Side-chain swaps in an antibody Fv modeled against a helix-turn-helix protein

The target was a helix-turn-helix domain-containing protein from Lactobacillales, possibly just one domain of it.

Target sequence: MDLNEKIKMLRKSKGETGEQLAKATGVSKSFISDIESGKKERITFRFIEELSNYYEIELDYFREQPVKTKELDYILENESLKSRLDYLESGLKNLIE

Starting Fv, numbered sequentially along each chain: VH: EVQLQQSGAELVKPGASVKLSCTASGFTDTKLVIHWVKQRPEKGLEWIGRIYLRNGNTKYDPKFQDKATITADTSSNTAYLQLSSLTSEDTAVYYCAGGGPFQMGYWGQGTTLTVSS VL: DIQMTQSPASLSASVGETVTITCRASGNVDDILAWYQQKQGKSPQLLVYNADDLADGVPSRFSGSGSGTQYSLKINSLQPEDFGSYYCQHVFYLPPTFGGGTKLEIK

The two are predicted to dock like this:
Amino acid sequence: MDLNEKIKMLRKSKGETGEQLAKATGVSKSFISDIESGKKERITFRFIEELSNYYEIELDYFREQPVKTKELDYILENESLKSRLDYLESGLKNLIE
Amino acid sequence: EVQLQQSGAELVKPGASVKLSCTASGFTDTKLVIHWVKQRPEKGLEWIGRIYLRNGNTKYDPKFQDKATITADTSSNTAYLQLSSLTSEDTAVYYCAGGGPFQMGYWGQGTTLTVSS
Amino acid sequence: DIQMTQSPASLSASVGETVTITCRASGNVDDILAWYQQKQGKSPQLLVYNADDLADGVPSRFSGSGSGTQYSLKINSLQPEDFGSYYCQHVFYLPPTFGGGTKLEIK
């Protein structure tokens, strides 16, 4: 499933219109429409990260395998691994006196 | 209307730390984002970072990563900017601004921080 | 980092004139660009977001335009309350950076 389709499905699953999401995030309604339809060729990591925070959903939800978004999948995997490492390091530090 | 009330002016010595506050009221959206912005006359406006008031998630300009810590208290709808190891370069007016992740629609009145020996 | 180059740095104009302030980005900012007004001793106020959308309560004599790397703020029929400083800001990429500002003074 393409990233643009996942974004649209997420918004709909949260019961929001494109206009509501645009207003709440500070982008235009047409920007949301262009993202969701695939007219916007590049969807940045920052936008995905802000959607993850806005909808309170894991970044892993946005993982996909299409050629045009392969770079994003690597970024998302790396950030997930960094977060796991930081969590484990904090836990280990708490065990070491 | 959303209103942001900032804490009062601060005069502090180099090497100290300070914690500035920004209290939000008049909003109904639980997803309010608070941005912090530094203003110096010769350097203009600089974005420091932002926090989701509800869940405390933060993002920083890397330039400020080691200087600033942004936190929130959801029970009081208050965001904080803590600045550490103060130098004369930290003398500025600090604004909080509220809205979404890509919009700074409502601004506090600003807090003047003076770092002086 | 994307840098915002704002011009002119200062501008003198009379009440009733039309002025245009420009902002050039060092890279594409996807039209997620804001304009702010800051009066002397006051906080910034949002005028325009998304390059051409007026913020609530902003008079229609203000308009934003542009795309890609070139953006403009136009103020038709200047009023006494319009004098002050104006800043552009790109907001979509990190870090969001501001232009250097334009001081609009009454002639």

All structures and binding effects described here were computed, and none was measured.

The first variant swapped Y to K at heavy-chain position 52, in CDR-H2. The tyrosine had hydrogen-bonded to both the side chain and the backbone of target E50 and rested against N53. With lysine introduced, the predicted affinity for the target fell. K52 stayed against N53, bonded to the backbone of target N53 and Y54, and formed a salt bridge with E56. However, it left E50, and heavy-chain N57 lost its hydrogen bond to target N53. The new charge pair probably did not repay the loss of a rigid ring anchored at E50. The starting design remained the running best.

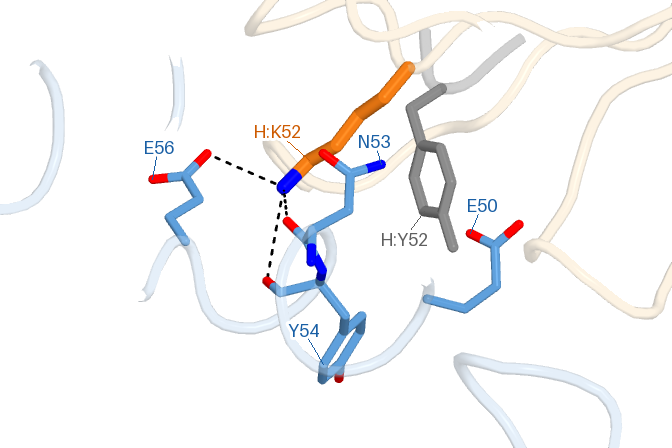
Heavy-chain Y to K at position 52, with the old side chain in gray, the new one in orange, and target E50, N53, Y54 and E56 in blue. Dashes in these pictures mark polar contacts in a single prediction; the text counts only contacts that most of the models share.

Next came Q to I at heavy-chain position 103, in CDR-H3, where the glutamine had lain against target G26. When this swap was modeled, the complex was stabilized. Isoleucine touched the same glycine, so the contacts alone did not explain the gain. Glycine leaves its backbone exposed, and a branched nonpolar side chain may have covered it at less cost than a flexible amide that had to shed water. I103 was carried into the running best.

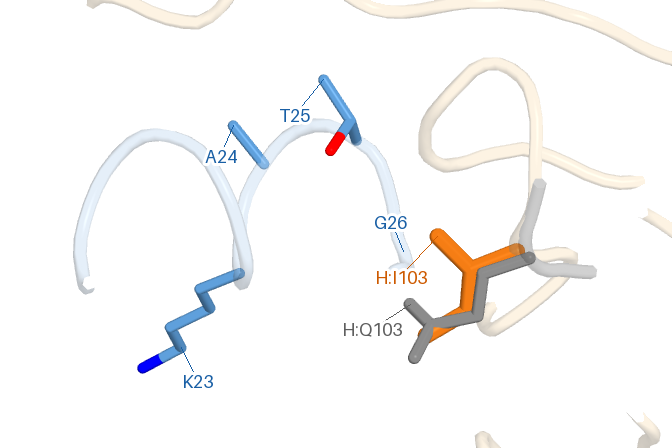
Heavy-chain Q to I at position 103, shown with target K23, A24, T25 and G26.

Heavy-chain position 57 was then changed from N to D. The asparagine had touched target N53 and hydrogen-bonded to it. Relative to the running best, the predicted interaction was about equally strong. Aspartate kept both the contact and the bond. It has nearly the same shape as asparagine and can also accept a hydrogen bond, which likely made the two interchangeable here. The swap was not kept.

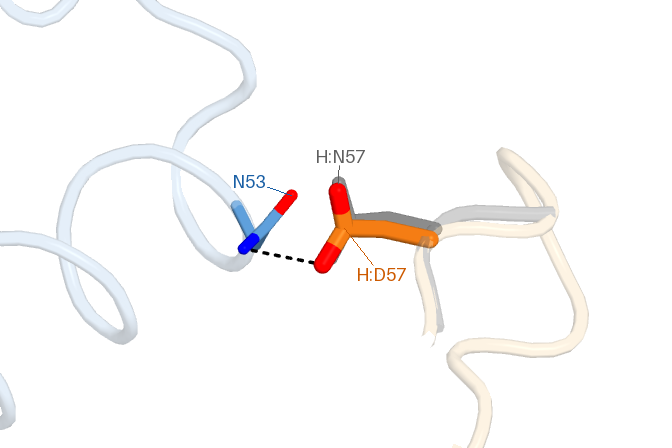
Heavy-chain N to D at position 57, beside target N53.

In CDR-L3, Y to F at light-chain position 93 removed the hydroxyl from a ring that had leaned on target T44. This change did not appreciably alter the binder's computed affinity. Phenylalanine met T44 as tyrosine had, suggesting that the hydroxyl contributed little. The running best retained Y93.

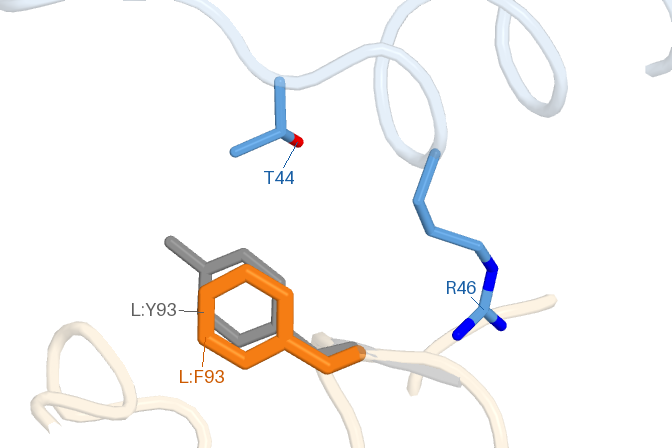
Light-chain Y to F at position 93 near target T44 and R46, with the old binder laid onto the new pose.

One variant combined F to L at heavy-chain position 102 with V to D at light-chain position 91. F102 had nestled among target T25, G26, V27, R46, F47 and E50, with a backbone-to-backbone hydrogen bond to T25. V91 had bonded to target R46 through its backbone. The takeaway for the pair was that predicted binding deteriorated. Both backbone bonds survived and D91 added a salt bridge to R46, but L102 packed only against G26 and F47. Light-chain I32 also lost target V27, and light-chain F92 lost F31 and its backbone bond to R46. Poorer packing was a plausible cause, though this variant could not separate the swaps. Both were dropped.

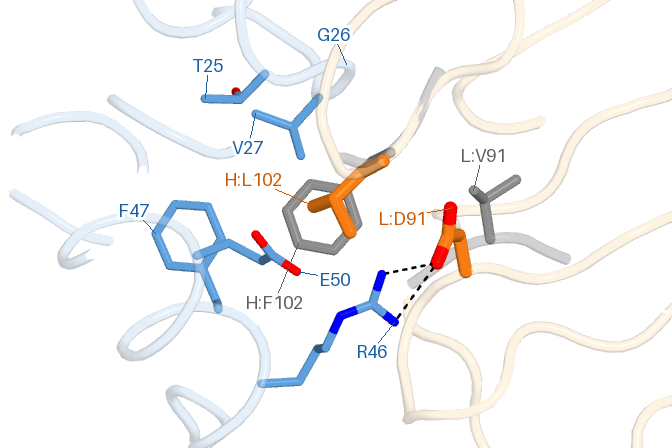
Heavy-chain F to L at position 102 and light-chain V to D at position 91, with target T25, G26, V27, R46, F47 and E50.

Another pairing swapped R to Y at heavy-chain position 54 and N to D at heavy-chain position 55. R54 had lain against target E56 and formed a salt bridge with it, while N55 had only grazed N53 and E56. With both introduced, the modeled affinity fell. Y54 of the heavy chain still touched E56 and bonded to the backbone of target N53, but the salt bridge was gone, and D55 made no lasting contact. Removing a positive charge and adding a negative one near a glutamate probably worked against the complex, although neither swap was tested alone. The running best was unchanged.

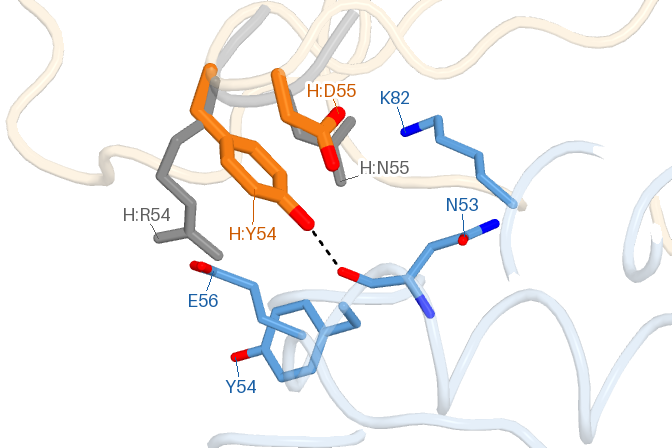
Heavy-chain R to Y at position 54 and N to D at position 55 near target N53, Y54 and E56, with the old binder laid onto the new pose.

N to G at heavy-chain position 57 was tried together with L to I at light-chain position 94. N57 had been touching and hydrogen-bonding to target N53, and L94 had rested on target R46. When the pair was modeled, the complex was stabilized. I94 stayed on R46, and G57 scarcely reached N53. Nearby, heavy-chain N55 gained hydrogen bonds to the backbone of target N53 and to E56, and settled against E56. Heavy-chain R54 no longer packed there, light-chain I32 lost target V27, and light-chain F92 lost its backbone bond to R46. Glycine may have let CDR-H2 adjust so that N55 could engage, but the gain could not be assigned to either swap. Both joined I103 in the running best.

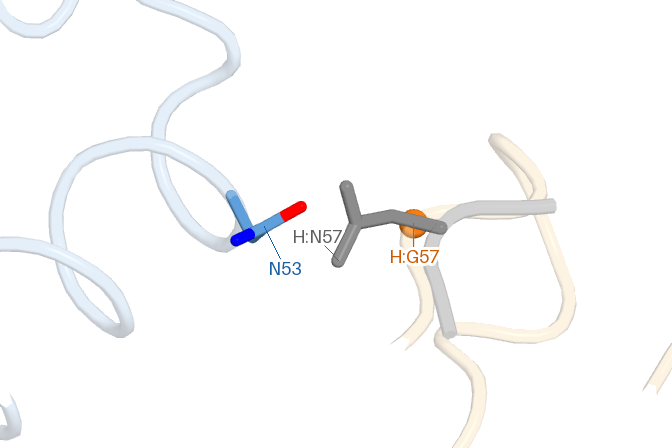
Heavy-chain N to G at position 57, beside target N53.

On this background, F to L at heavy-chain position 102 was made alone. The phenylalanine still lay among target T25, G26, V27, R46, F47 and E50. Relative to the running best, leucine made the predicted interaction far weaker. It again kept the backbone bond to T25 but packed only against G26 and F47. Gains elsewhere, including a salt bridge from light-chain D30 to target R42, did not compensate. Leucine is nonpolar too, so the site seemed to need the breadth of an aromatic ring as well as its hydrophobicity. F102 stayed.

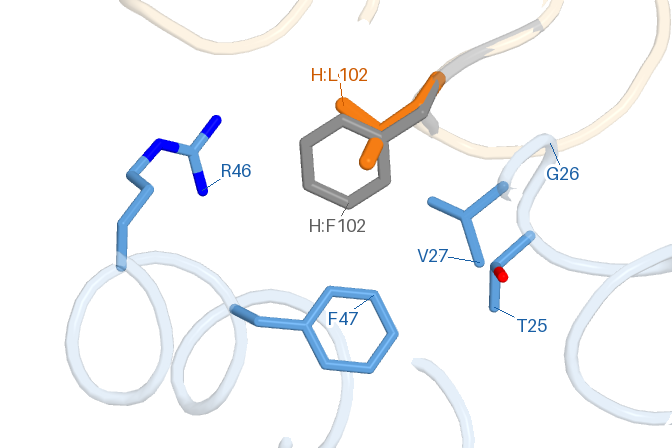
Heavy-chain F to L at position 102 among target T25, G26, V27, R46 and F47, with the old binder laid onto the new pose.

Also in CDR-H3, heavy-chain position 100 went from G to P. The glycine had only brushed target A24 and T25. This change greatly decreased the binder's computed affinity. Proline pressed against A24, T25 and G26, yet contacts were lost in other loops: heavy-chain Y52 with target Y54, heavy-chain N55 with E56, and light-chain N50 with S28. Proline restricts the backbone and adds bulk, so it may have distorted the loop or nudged the whole Fv out of place. The glycine was retained.

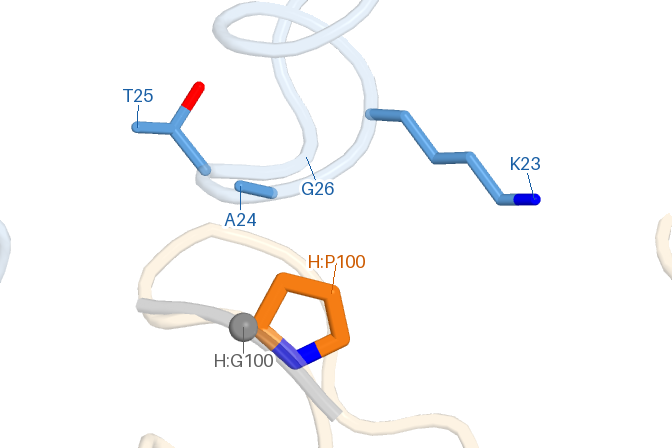
Heavy-chain G to P at position 100, shown with target K23, A24, T25 and G26.

In CDR-L1, I to Y at light-chain position 32 replaced a side chain that had sat against target F31. Here the takeaway was that modeled binding deteriorated. Tyrosine reached both V27 and F31, but light-chain F92 lost its own contact with F31, and light-chain N50 lost a hydrogen bond to the backbone of target G26. The larger ring probably crowded neighbors that already shared this patch. I32 remained in the running best.

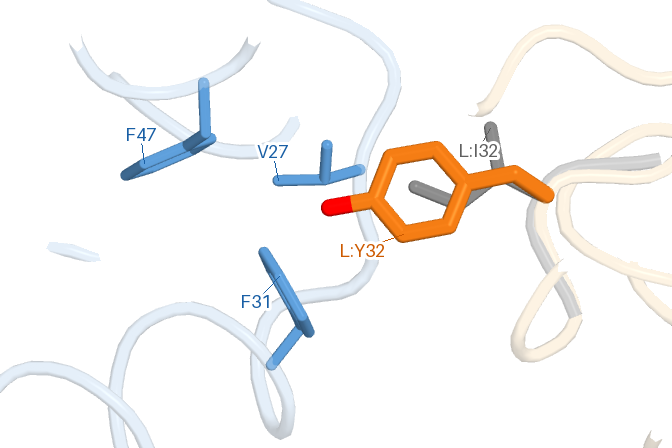
Light-chain I to Y at position 32 near target V27, F31 and F47, with the old binder laid onto the new pose.

Heavy-chain position 52 was revisited with Y to R. In the running best, the tyrosine bonded to the side chain and backbone of target E50 and lay against N53 and Y54. With arginine introduced, the predicted affinity fell sharply. R52 touched N53 and Y54 and hydrogen-bonded to N53, but like lysine it did not hold E50. Heavy-chain N55 let go of target E56, heavy-chain P101 lost its backbone bond to R46, and heavy-chain R50 came close to the similarly charged target R46. A nearby glutamate was apparently not enough to make a positive side chain suitable, and the swap was discarded.

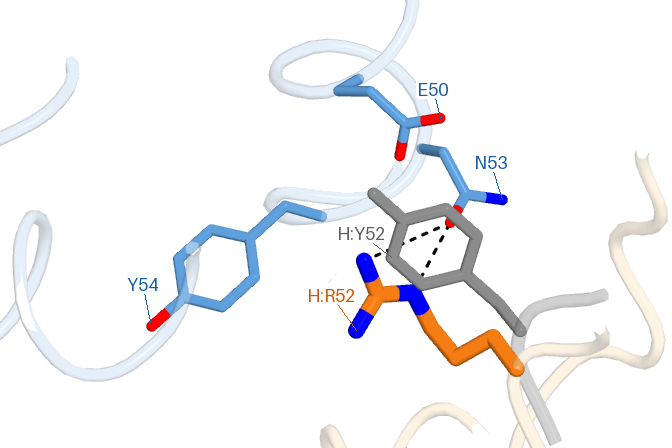
Heavy-chain Y to R at position 52, with target E50, N53 and Y54.

A further variant joined Y to N at heavy-chain position 52 with I to Y at light-chain position 94. Y52 had engaged target E50, N53 and Y54, and I94 had rested on R46. When these swaps were modeled, the complex was strongly destabilized. The short N52 made only glancing contact with N53, and heavy-chain N55 again lost target E56. Light-chain Y94 stayed on R46 and supplied a new hydrogen bond to E50. Losing Y52 was the likelier cause, given the other swaps there, but the effect of Y94 alone remained unknown. Neither was kept.

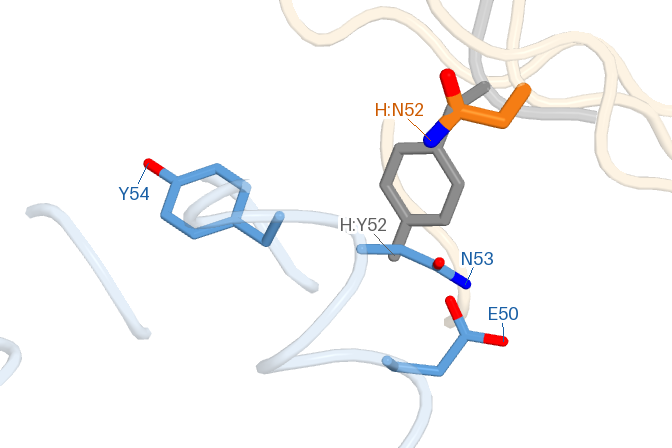
Heavy-chain Y to N at position 52, with target E50, N53 and Y54.

F to N at heavy-chain position 102 put a small amide in place of the ring that lay between target residues T25 to V27 and R46, F47 and E50. Relative to the running best, the predicted interaction was far weaker. The calculation gave no reliable placement of the binder, so new contacts could not be described. Asparagine presumably lacked both the size and the nonpolar surface to fill the site, and F102 was retained.

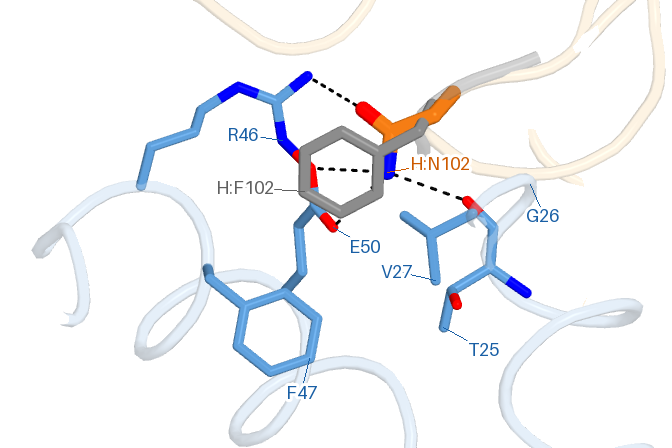
Heavy-chain F to N at position 102, with target T25, G26, V27, R46, F47 and E50.

Light-chain position 93 was then swapped from Y to V. By this stage the tyrosine only skimmed target T44 and R46. The change left the binder's computed affinity about the same. Valine was just as loosely engaged, although light-chain F92 lost contact with target F31. Together with the phenylalanine result, this suggested that the side chain at 93 contributed little. The running best did not change.

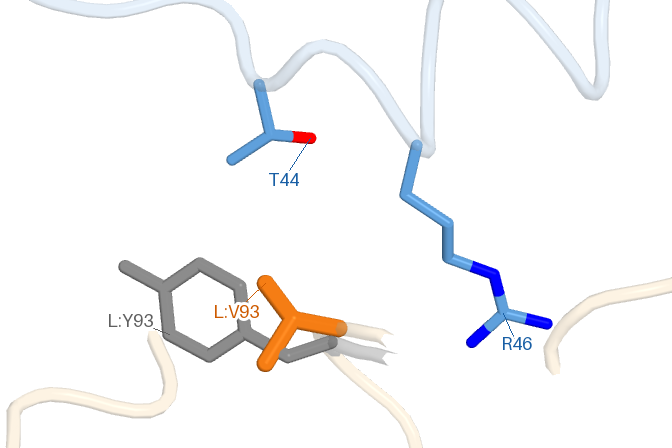
Light-chain Y to V at position 93 near target T44 and R46, with the old binder laid onto the new pose.

K to Y at heavy-chain position 31 was combined with R to G at heavy-chain position 54. K31 had lain against target Y54, and R54 had formed a salt bridge with target E56. The takeaway was that predicted binding deteriorated severely. Y31 still touched target Y54, whereas G54 had no persistent contact. Both variants that removed R54 lost the salt bridge and fared worse, which pointed to that charge pair, but each carried a second swap that could have shared the blame. These swaps were dropped.

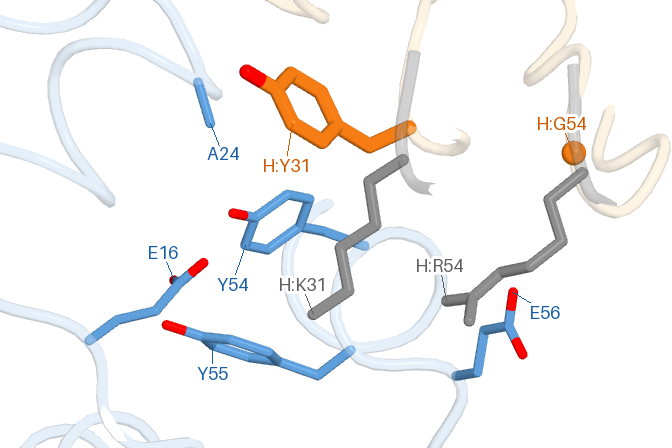
Heavy-chain K to Y at position 31 and R to G at position 54, with target A24, Y54, Y55 and E56.

The best design overall carried Q to I at heavy-chain position 103, N to G at heavy-chain position 57 and L to I at light-chain position 94. It was predicted to bind far better than the start, and its interface was modeled with confidence.

Final Fv: VH: EVQLQQSGAELVKPGASVKLSCTASGFTDTKLVIHWVKQRPEKGLEWIGRIYLRNGGTKYDPKFQDKATITADTSSNTAYLQLSSLTSEDTAVYYCAGGGPFIMGYWGQGTTLTVSS VL: DIQMTQSPASLSASVGETVTITCRASGNVDDILAWYQQKQGKSPQLLVYNADDLADGVPSRFSGSGSGTQYSLKINSLQPEDFGSYYCQHVFYIPPTFGGGTKLEIK

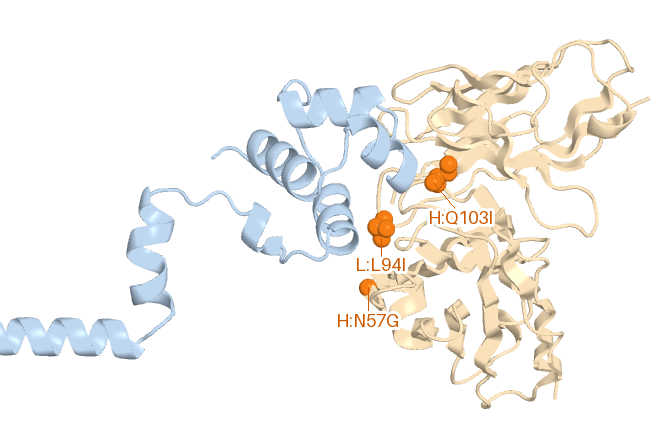
The whole final complex, with the target in pale blue, the binder in pale orange, and the side chains that differ from the start as orange spheres.

Against this target, the predictions favored two aromatic anchors. Heavy-chain F102 filled the site between the T25 to V27 segment and the helix carrying R46, F47 and E50, while heavy-chain Y52 bonded to E50 and lay against N53 and Y54. Around them, the best model paired heavy-chain R50, R54 and K59 with target E50, E56 and E49, and light-chain D30 with target K40, although none of these charges was tested alone. Isoleucine was preferred to glutamine at heavy-chain 103, over target G26, and to tyrosine at light-chain 32, beside target F31. Glycine at heavy-chain 57 and isoleucine at light-chain 94 were favored as a pair, and light-chain 93 tolerated Y, F or V.

The predictions argued against smaller side chains at heavy-chain 102, long positive ones at heavy-chain 52, proline in place of glycine at heavy-chain 100 and, less firmly, removal of heavy-chain R54. New contacts at a swapped residue were a poor guide to computed binding when they came at the expense of an anchor or of neighboring contacts.